Side-chain changes in a minibinder against a bacterial DUF6922 protein

The target is a bacterial DUF6922 domain-containing protein.

Target sequence: MGNSEDKLKLNKQKVFRINWNFTEKVSIPGSFKDYLWEYKDFAPLEILIKRVLQYGNFEEIKEIFELYPDETFQIALKYPDIRRGVKFWIKKWKGSTI

Starting minibinder: QMDLYDILKNNYSKRELAKALAKALKDYRKKKTDEAEGTFFAVVNVFIKKASGEEKKFAENLKEQKDDKEYTKKAIKILEKMAQ

Here is the predicted structure of the unmutated complex.
């Protein structure tokens, strides 16, 4: 019997094993600095996007997608702990940019 | 291009947003589809953006408790009152 705690714990274990693809450091937009507490002015693109998709509000998620559309799309599909509602919007926006 | 979030943010009153959020939450409880979850995510975030004080705290908690059957049942009643 799976419950919300068991599903979340399993997803965290899967995330731990995911290799990063976007290791280049980029400037952290001021609006996202609270999500990147261990970084000052620059962070690897992988964790910047992951944190915004994980913790950001709708406008912030749209912003990160607009800044890095292909990378955000790949990260949204790659990480299982990103909510389905967020994945839905990223997929919808990606389809519209074709 | 404007999406559902932009349309609601720019064109809906708080009362209308409460009605939209109640409907989105009912739909999500019923279907649990990706589209229903995405719609709820957009609508609750618009409500949070335009709410203040206790209404904002309520919507933030609703965002975290969206899968709790008893909590969401009570939340729908509260939202329907706000929409009146």
């Amino acid at each position: 019997m799976g419950n919300s705690e068991d599903k979340l714990k399993l997803n965290k274990q899967k995330v731990f094993r995911i290799n990063w693809n976007f290791t280049e450091k980029v400037s952290i937009p001021g609006s996202f600095k609270d999500y990147l507490w261990e970084y000052k002015d620059f962070a690897p693109l992988e964790i910047l996007i992951k944190r915004v998709l994980q913790y950001g509000n709708f406008e912030e998620i749209k912003e990160i997608f607009e800044l890095y559309p292909d990378e955000t799309f790949q990260i949204a599909l790659k990480y299982p702990d990103i909510r389905r509602g967020v994945k839905f919007w990223i997929k919808k926006w990606k389809g519209s940019t074709i | 291009q404007m999406d559902l979030y932009d349309i609601l943010k720019n064109n809906y009153s708080k009362r209308e947003l409460a009605k939209a959020l109640a409907k989105a939450l009912k739909d999500y409880r019923k279907k649990k589809t990706d589209e229903a979850e995405g719609t709820f995510f957009a609508v609750v975030n618009v409500f949070i953006k335009k709410a203040s004080g206790e209404e904002k705290k309520f919507a933030e908690n609703l965002k975290e408790q969206k899968d709790d059957k008893e909590y969401t049942k009570k939340a729908i009643k509260i939202l329907e009152k706000m929409a009146q």

All structures and binding outcomes described here come from computation, and none has been measured.

The first mutant is D3V+N45V. Binder D3, in a loop, lies against target F58 and W89, forms a salt bridge with K62 and hydrogen-bonds to W93. Binder N45, in helix 3, rests on target F58 and hydrogen-bonds to its backbone. With both valines in place, predicted binding is far weaker than for the starting design, which remains the running best. No reliable bound arrangement emerges. Valine can supply neither side chain's polar interactions, a likely cost that cannot be apportioned between the sites.

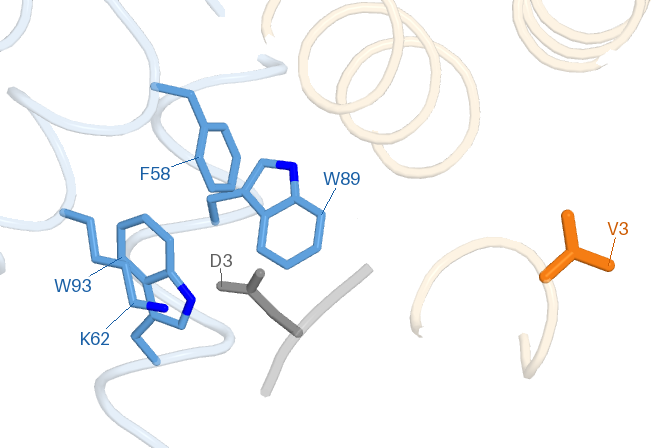
D3V on the earlier design's pose, with the old side chain gray, the new one orange and target F58, K62, W89 and W93 blue. Only one of the repeated predictions is pictured each time, with dashes for its possible hydrogen bonds; only those that persist from model to model count as bonds in the text.

F41Y alters a helix 3 residue that sits among target F58, I61, R83 and V86. Should the binder carry it, its predicted affinity falls sharply, and its placement becomes uncertain. Tyrosine adds only a hydroxyl, so this largely hydrophobic site probably lacks either room or a hydrogen-bonding partner for it.

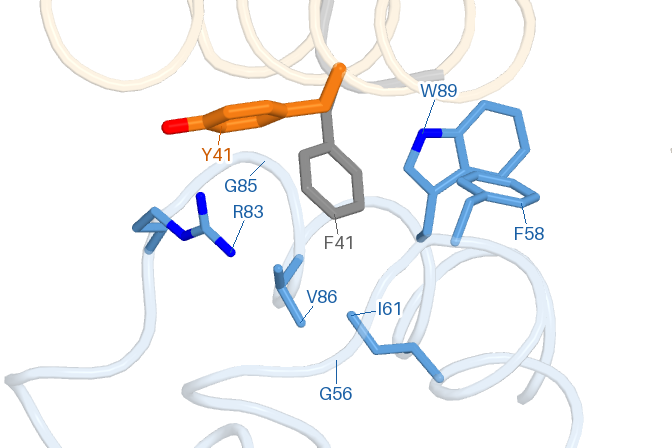
F41Y on the earlier design's pose, among target F58, I61, R83 and V86.

D3Y+E37F replaces D3, the partner of target K62, together with E37 of helix 3, which lies against target R84 and G85 and pairs with the charge of R84. Carrying both, the binder is expected to attach much less firmly. The model finds no dependable pose. Exchanging acids for bulky rings removes their salt bridges and may also crowd the interface.

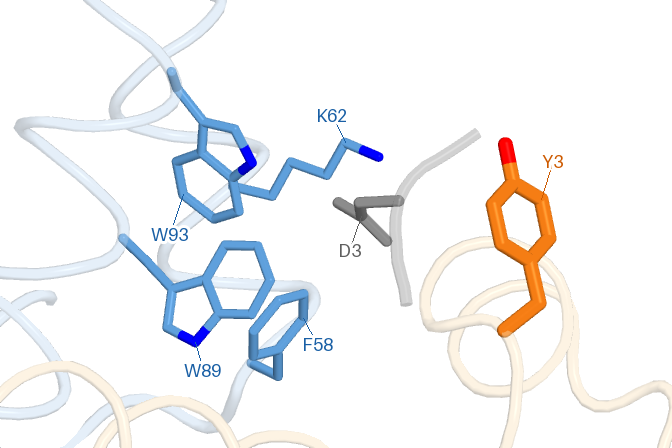
D3Y on the earlier design's pose, beside target F58, K62, W89 and W93.

E35Q+F41Y combines the tyrosine substitution with a change at binder E35, which leans on target F88 from helix 3. With this pair in place, computed binding is far weaker than for the running best, and the complex is poorly defined. F41Y alone does as much, so little can be learned about E35Q.

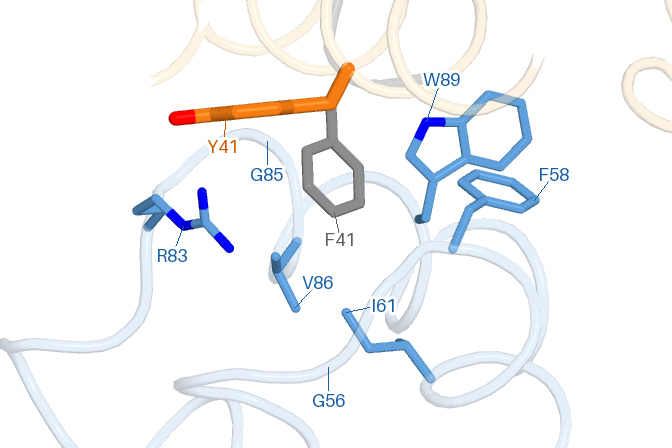
F41Y from the double mutant, overlaid on the earlier pose near target F58, I61, R83 and V86.

K9P changes a helix 1 lysine that forms a salt bridge with target E59. Should the binder carry it, its modelled affinity drops steeply, with no convincing docked structure. Proline removes the charge and lacks the backbone amide hydrogen that a helix needs, so it may disturb the neighbouring contact residues too.

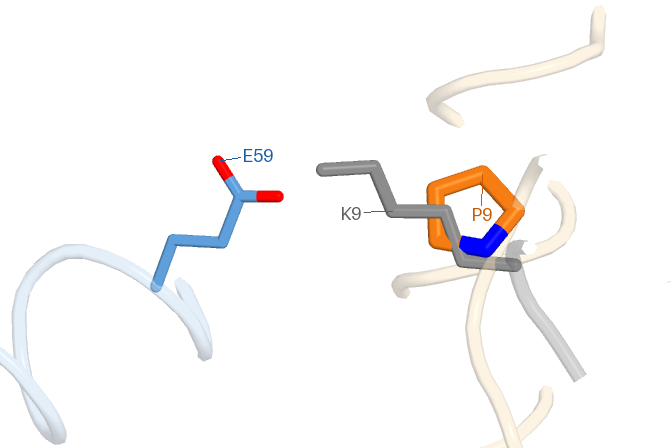
K9P on the earlier design's pose, opposite target E59.

In L4P+F41L, binder L4 of helix 1 only grazes target W89, whereas F41 occupies the site around target F58, I61 and V86. Carrying these mutations, the binder is predicted to attach far less firmly and has no settled position. Leucine may fill the site less well than a flat ring, or proline may distort helix 1; the pair leaves both possibilities open.

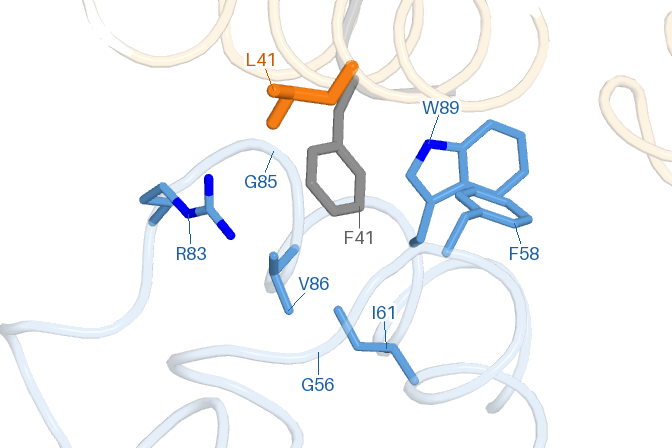
F41L on the earlier design's pose, surrounded by target F58, I61, R83 and V86.

E35G removes the side chain that rests on target F88. With glycine in place, predicted binding is much weaker than for the running best. The pose is again unreliable. Glycine leaves nothing to cover the aromatic ring and probably loosens helix 3, which carries much of the interface.

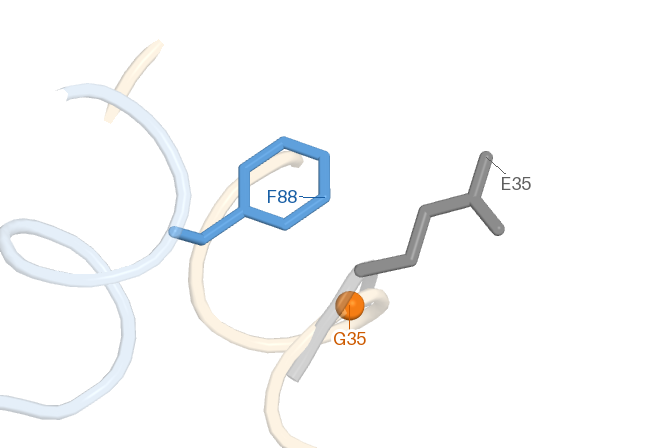
E35G on the earlier design's pose, next to target F88.

K32P falls in the loop before helix 3, where binder K32 makes a backbone hydrogen bond with target R84. Should the binder carry it, its predicted affinity rises, and this mutant becomes the running best. P32 only brushes R84, so the contacts do not explain the gain. Proline may stiffen the loop, or it may help to remove a positive charge near the arginine.

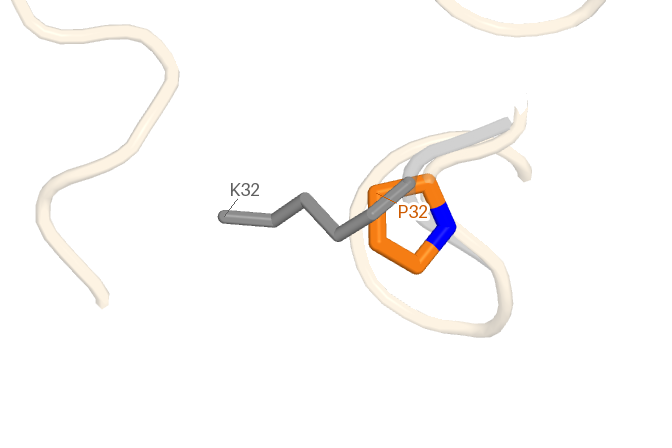
K32P, with no target residue close enough to be drawn.

P32W replaces that proline, with its marginal contact to target R84. Carrying tryptophan, the binder is expected to attach with about equal firmness, and P32 is retained. W32 regains the backbone hydrogen bond to R84. That such different residues serve equally suggests that losing the lysine matters more than rigidity does.

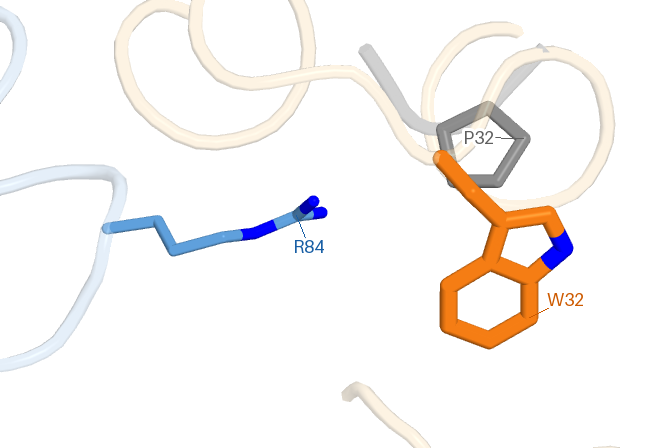
P32W beside target R84.

E37D+F40M shortens the acid that pairs with target R84 and replaces binder F40, a helix 3 residue with no persistent target contact. With both in place, computed binding is far stronger, and the pair joins K32P in the running best. D37 still lies against R84 and G85 but loses the salt bridge, M40 makes no lasting contact, and binder D3 loses its hydrogen bond to target W93. These contacts cannot account for the gain. Helix 3 may seat better, but neither mutation can be credited individually.

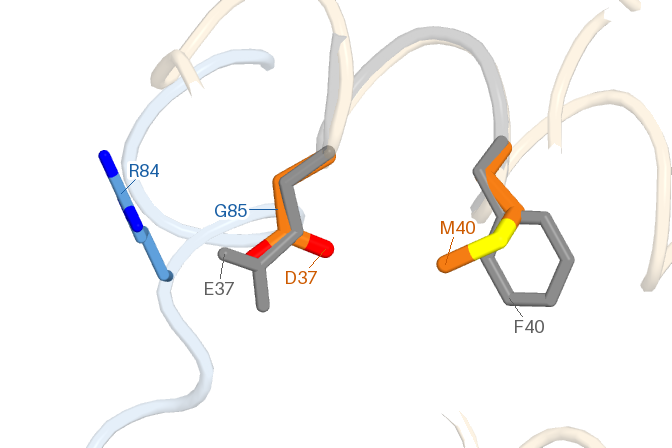
E37D+F40M near target R84 and G85.

N61E adds a negative charge in binder helix 4, at a position without regular contact with the target. Should the binder carry it, its predicted affinity holds steady, and the mutation is set aside. E61 likewise stays out of the interface. Binder D37 gains a hydrogen bond to the backbone of target G85, with no evident benefit.

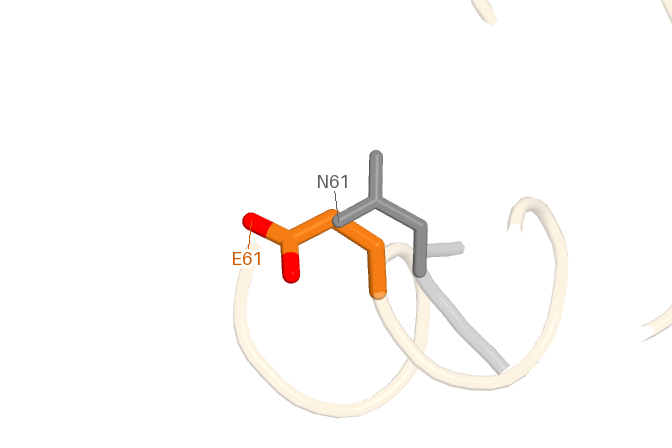
N61E, with no target residue within drawing range.

N10E makes the same substitution in helix 1, where binder N10 has no stable partner on the target. Carrying it, the binder is modelled to attach about as firmly as before, so the running best is unchanged. E10 finds no partner either, which probably explains why the charge is tolerated.

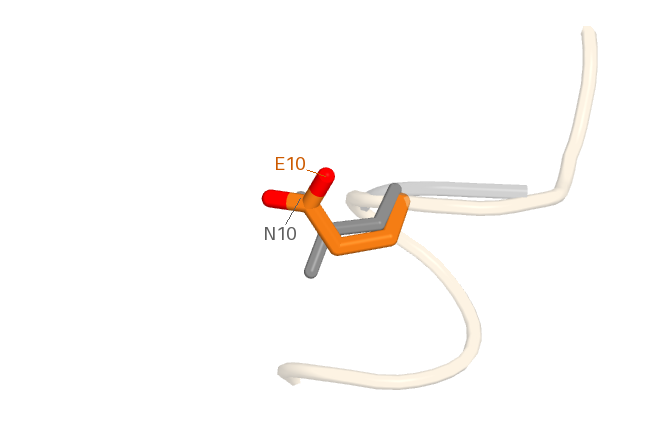
N10E, with no target residue near enough to show.

Y5L+A42F changes both helices that meet target F58. Binder Y5 lies against F58 and E59 and hydrogen-bonds to the latter, while binder A42 nestles against target F58 and W89. With the pair in place, predicted binding is far weaker than for the running best, and no trustworthy complex forms. Leucine gives up the ring and its hydroxyl, and phenylalanine probably overfills the alanine's space; either could be responsible.

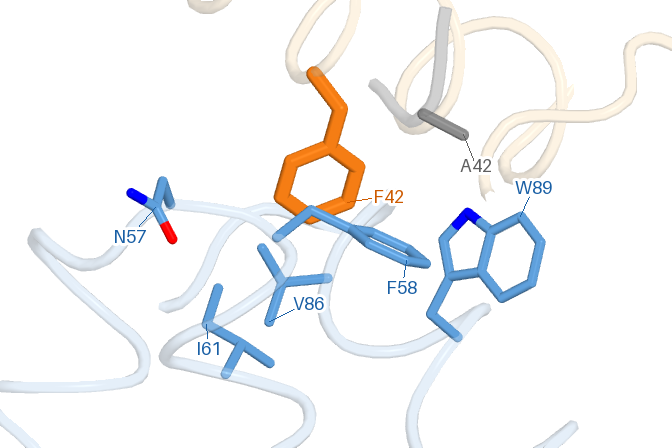
A42F near target N57, F58, I61, V86 and W89.

A42E changes only the alanine beside target F58 and W89. Should the binder carry it, its computed affinity falls greatly, and the binding mode is left unresolved. A glutamate here would probably be both crowded and stripped of water by the rings. Together with the previous mutant, this suggests a position suited to a small nonpolar side chain.

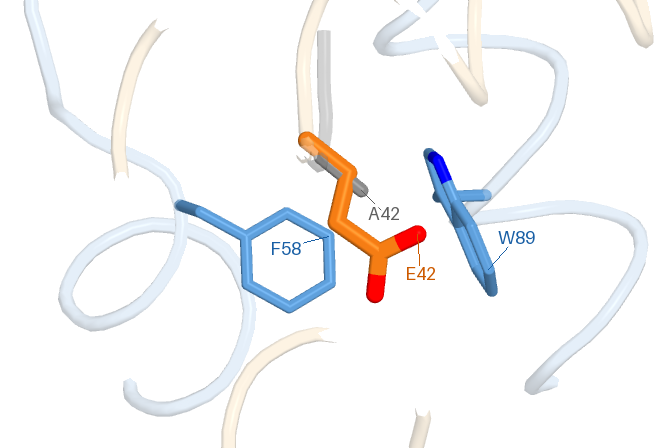
A42E beside target F58 and W89.

D6E lengthens the helix 1 acid that pairs with target K62. Carrying it, the binder is predicted to attach with much the same firmness, and D6 stays. E6 preserves the salt bridge, presumably because the flexible lysine can reach either carboxylate.

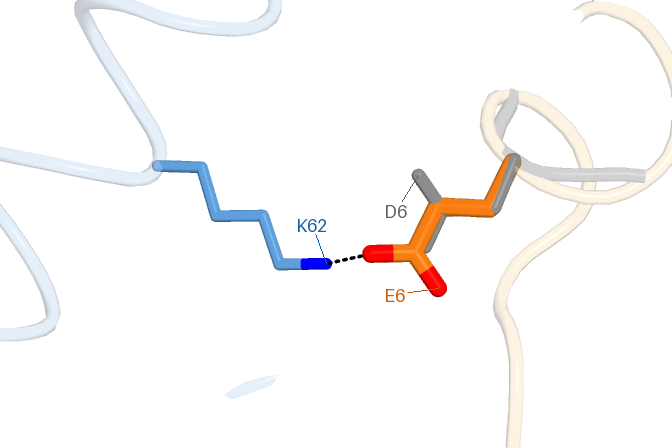
D6E opposite target K62.

D34Y replaces a helix 3 aspartate that forms a salt bridge with target R84. With tyrosine in place, modelled binding is weaker than for the running best. Y34 lies against target R84 and K87, binder Y28 gains a hydrogen bond to R84, and D37 gains one to the G85 backbone. These additions apparently fail to make up for the lost charge pair on a basic stretch of the target.

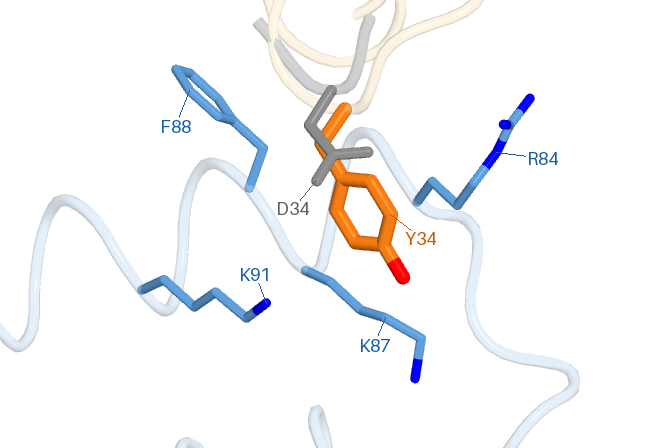
D34Y near target R84, K87, F88 and K91.

T39I+N61E joins the helix 4 substitution to a change at binder T39, in helix 3, which makes only glancing contact with target W89. Should the binder carry both, its predicted affinity rises, and both enter the running best. I39 remains peripheral and E61 still has no partner. Binder D37, however, shifts from target R84 to R83, forming a salt bridge there and a hydrogen bond to the G85 backbone. Since N61E alone is neutral, T39I probably contributes, by itself or in combination, perhaps by adjusting how helix 3 sits.

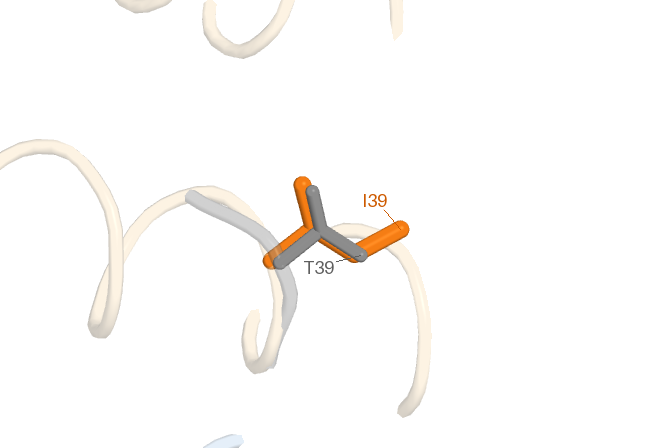
T39I, with no target residue close enough to appear.

D3E+D37F alters binder D3, which now pairs with target K62 and rests on W89, and binder D37, which engages target R83 and G85. Carrying both, the binder is expected to attach far less firmly. E3 keeps the salt bridge and moves from W89 to W93, where it hydrogen-bonds. F37 merely lies against R84. Binder F41 picks up target G85, but binder L4 leaves W89 and binder K66 leaves R83. Loss of the acid at position 37 is the more plausible cause, although D3E is not tested separately.

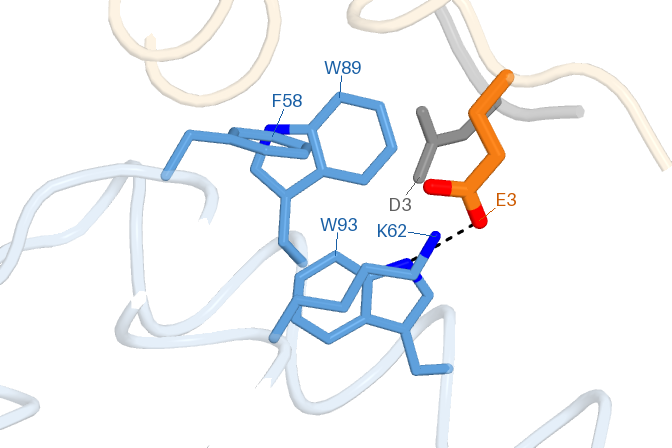
D3E near target F58, K62, W89 and W93.

In N45H+K63L, binder N45 rests on target N57 and F58 and hydrogen-bonds to the F58 backbone, while K63 of helix 4 scarcely reaches target R83. With both mutations in place, predicted binding is weaker than for the running best. H45 keeps the packing without the hydrogen bond, and L63 has no steady contact. Binder F41 gains contact with target N57, but D37 loses its salt bridge to R83 and L4 parts from W89. The missing polar interactions offer a likely explanation, though the two mutations cannot be separated.

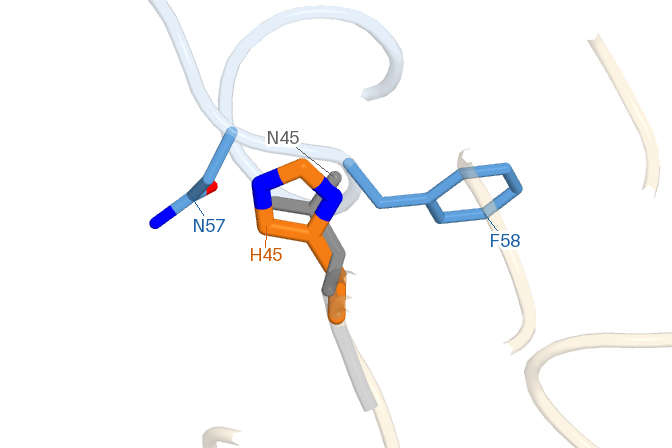
N45H beside target N57 and F58.

The best design overall therefore carries K32P+E37D+T39I+F40M+N61E. It has a confidently modelled interface and is predicted to bind far more strongly than the starting design.

Final sequence: QMDLYDILKNNYSKRELAKALAKALKDYRKKPTDEADGIMFAVVNVFIKKASGEEKKFAEELKEQKDDKEYTKKAIKILEKMAQ

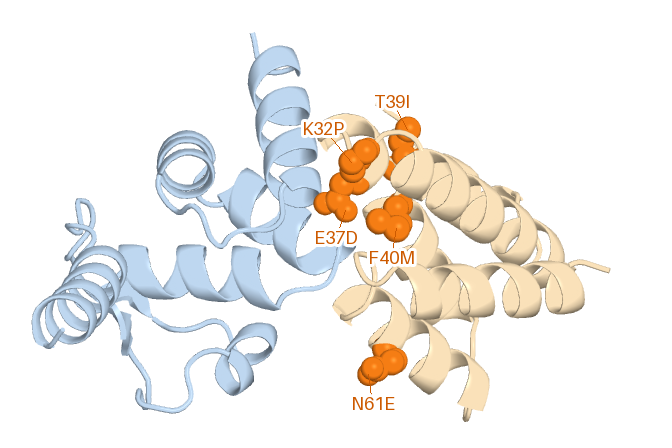
The whole final complex, with the target pale blue, the binder pale orange and side chains that differ from the start shown as orange spheres.

The predictions favor a binder that fits closely against the hydrophobic patch of target F58, I61, V86 and W89. On the binder, this means phenylalanine at 41, a small alanine at 42 and G38 hydrogen-bonding through its backbone to W89, with E35 covering target F88. Y5 and N45 add packing and hydrogen bonds around target F58 and E59, although both are tested only in double mutants.

Around this patch, the predictions favor complementary charges: acids at binder 3 and 6 for target K62, with either length acceptable at 6; lysines at 9 and 49 for target E59; and aspartates at 34 and 37 for target R84 and R83. Proline or tryptophan is preferred to lysine at 32. M40 and I39 accompany predicted gains despite little direct contact, while positions 10 and 61 tolerate glutamate. The changes to avoid are a hydroxyl at 41, a large or charged residue at 42, aromatic rings in place of the acids that meet the target's arginines, and proline or glycine at helical contact positions such as 9 and 35.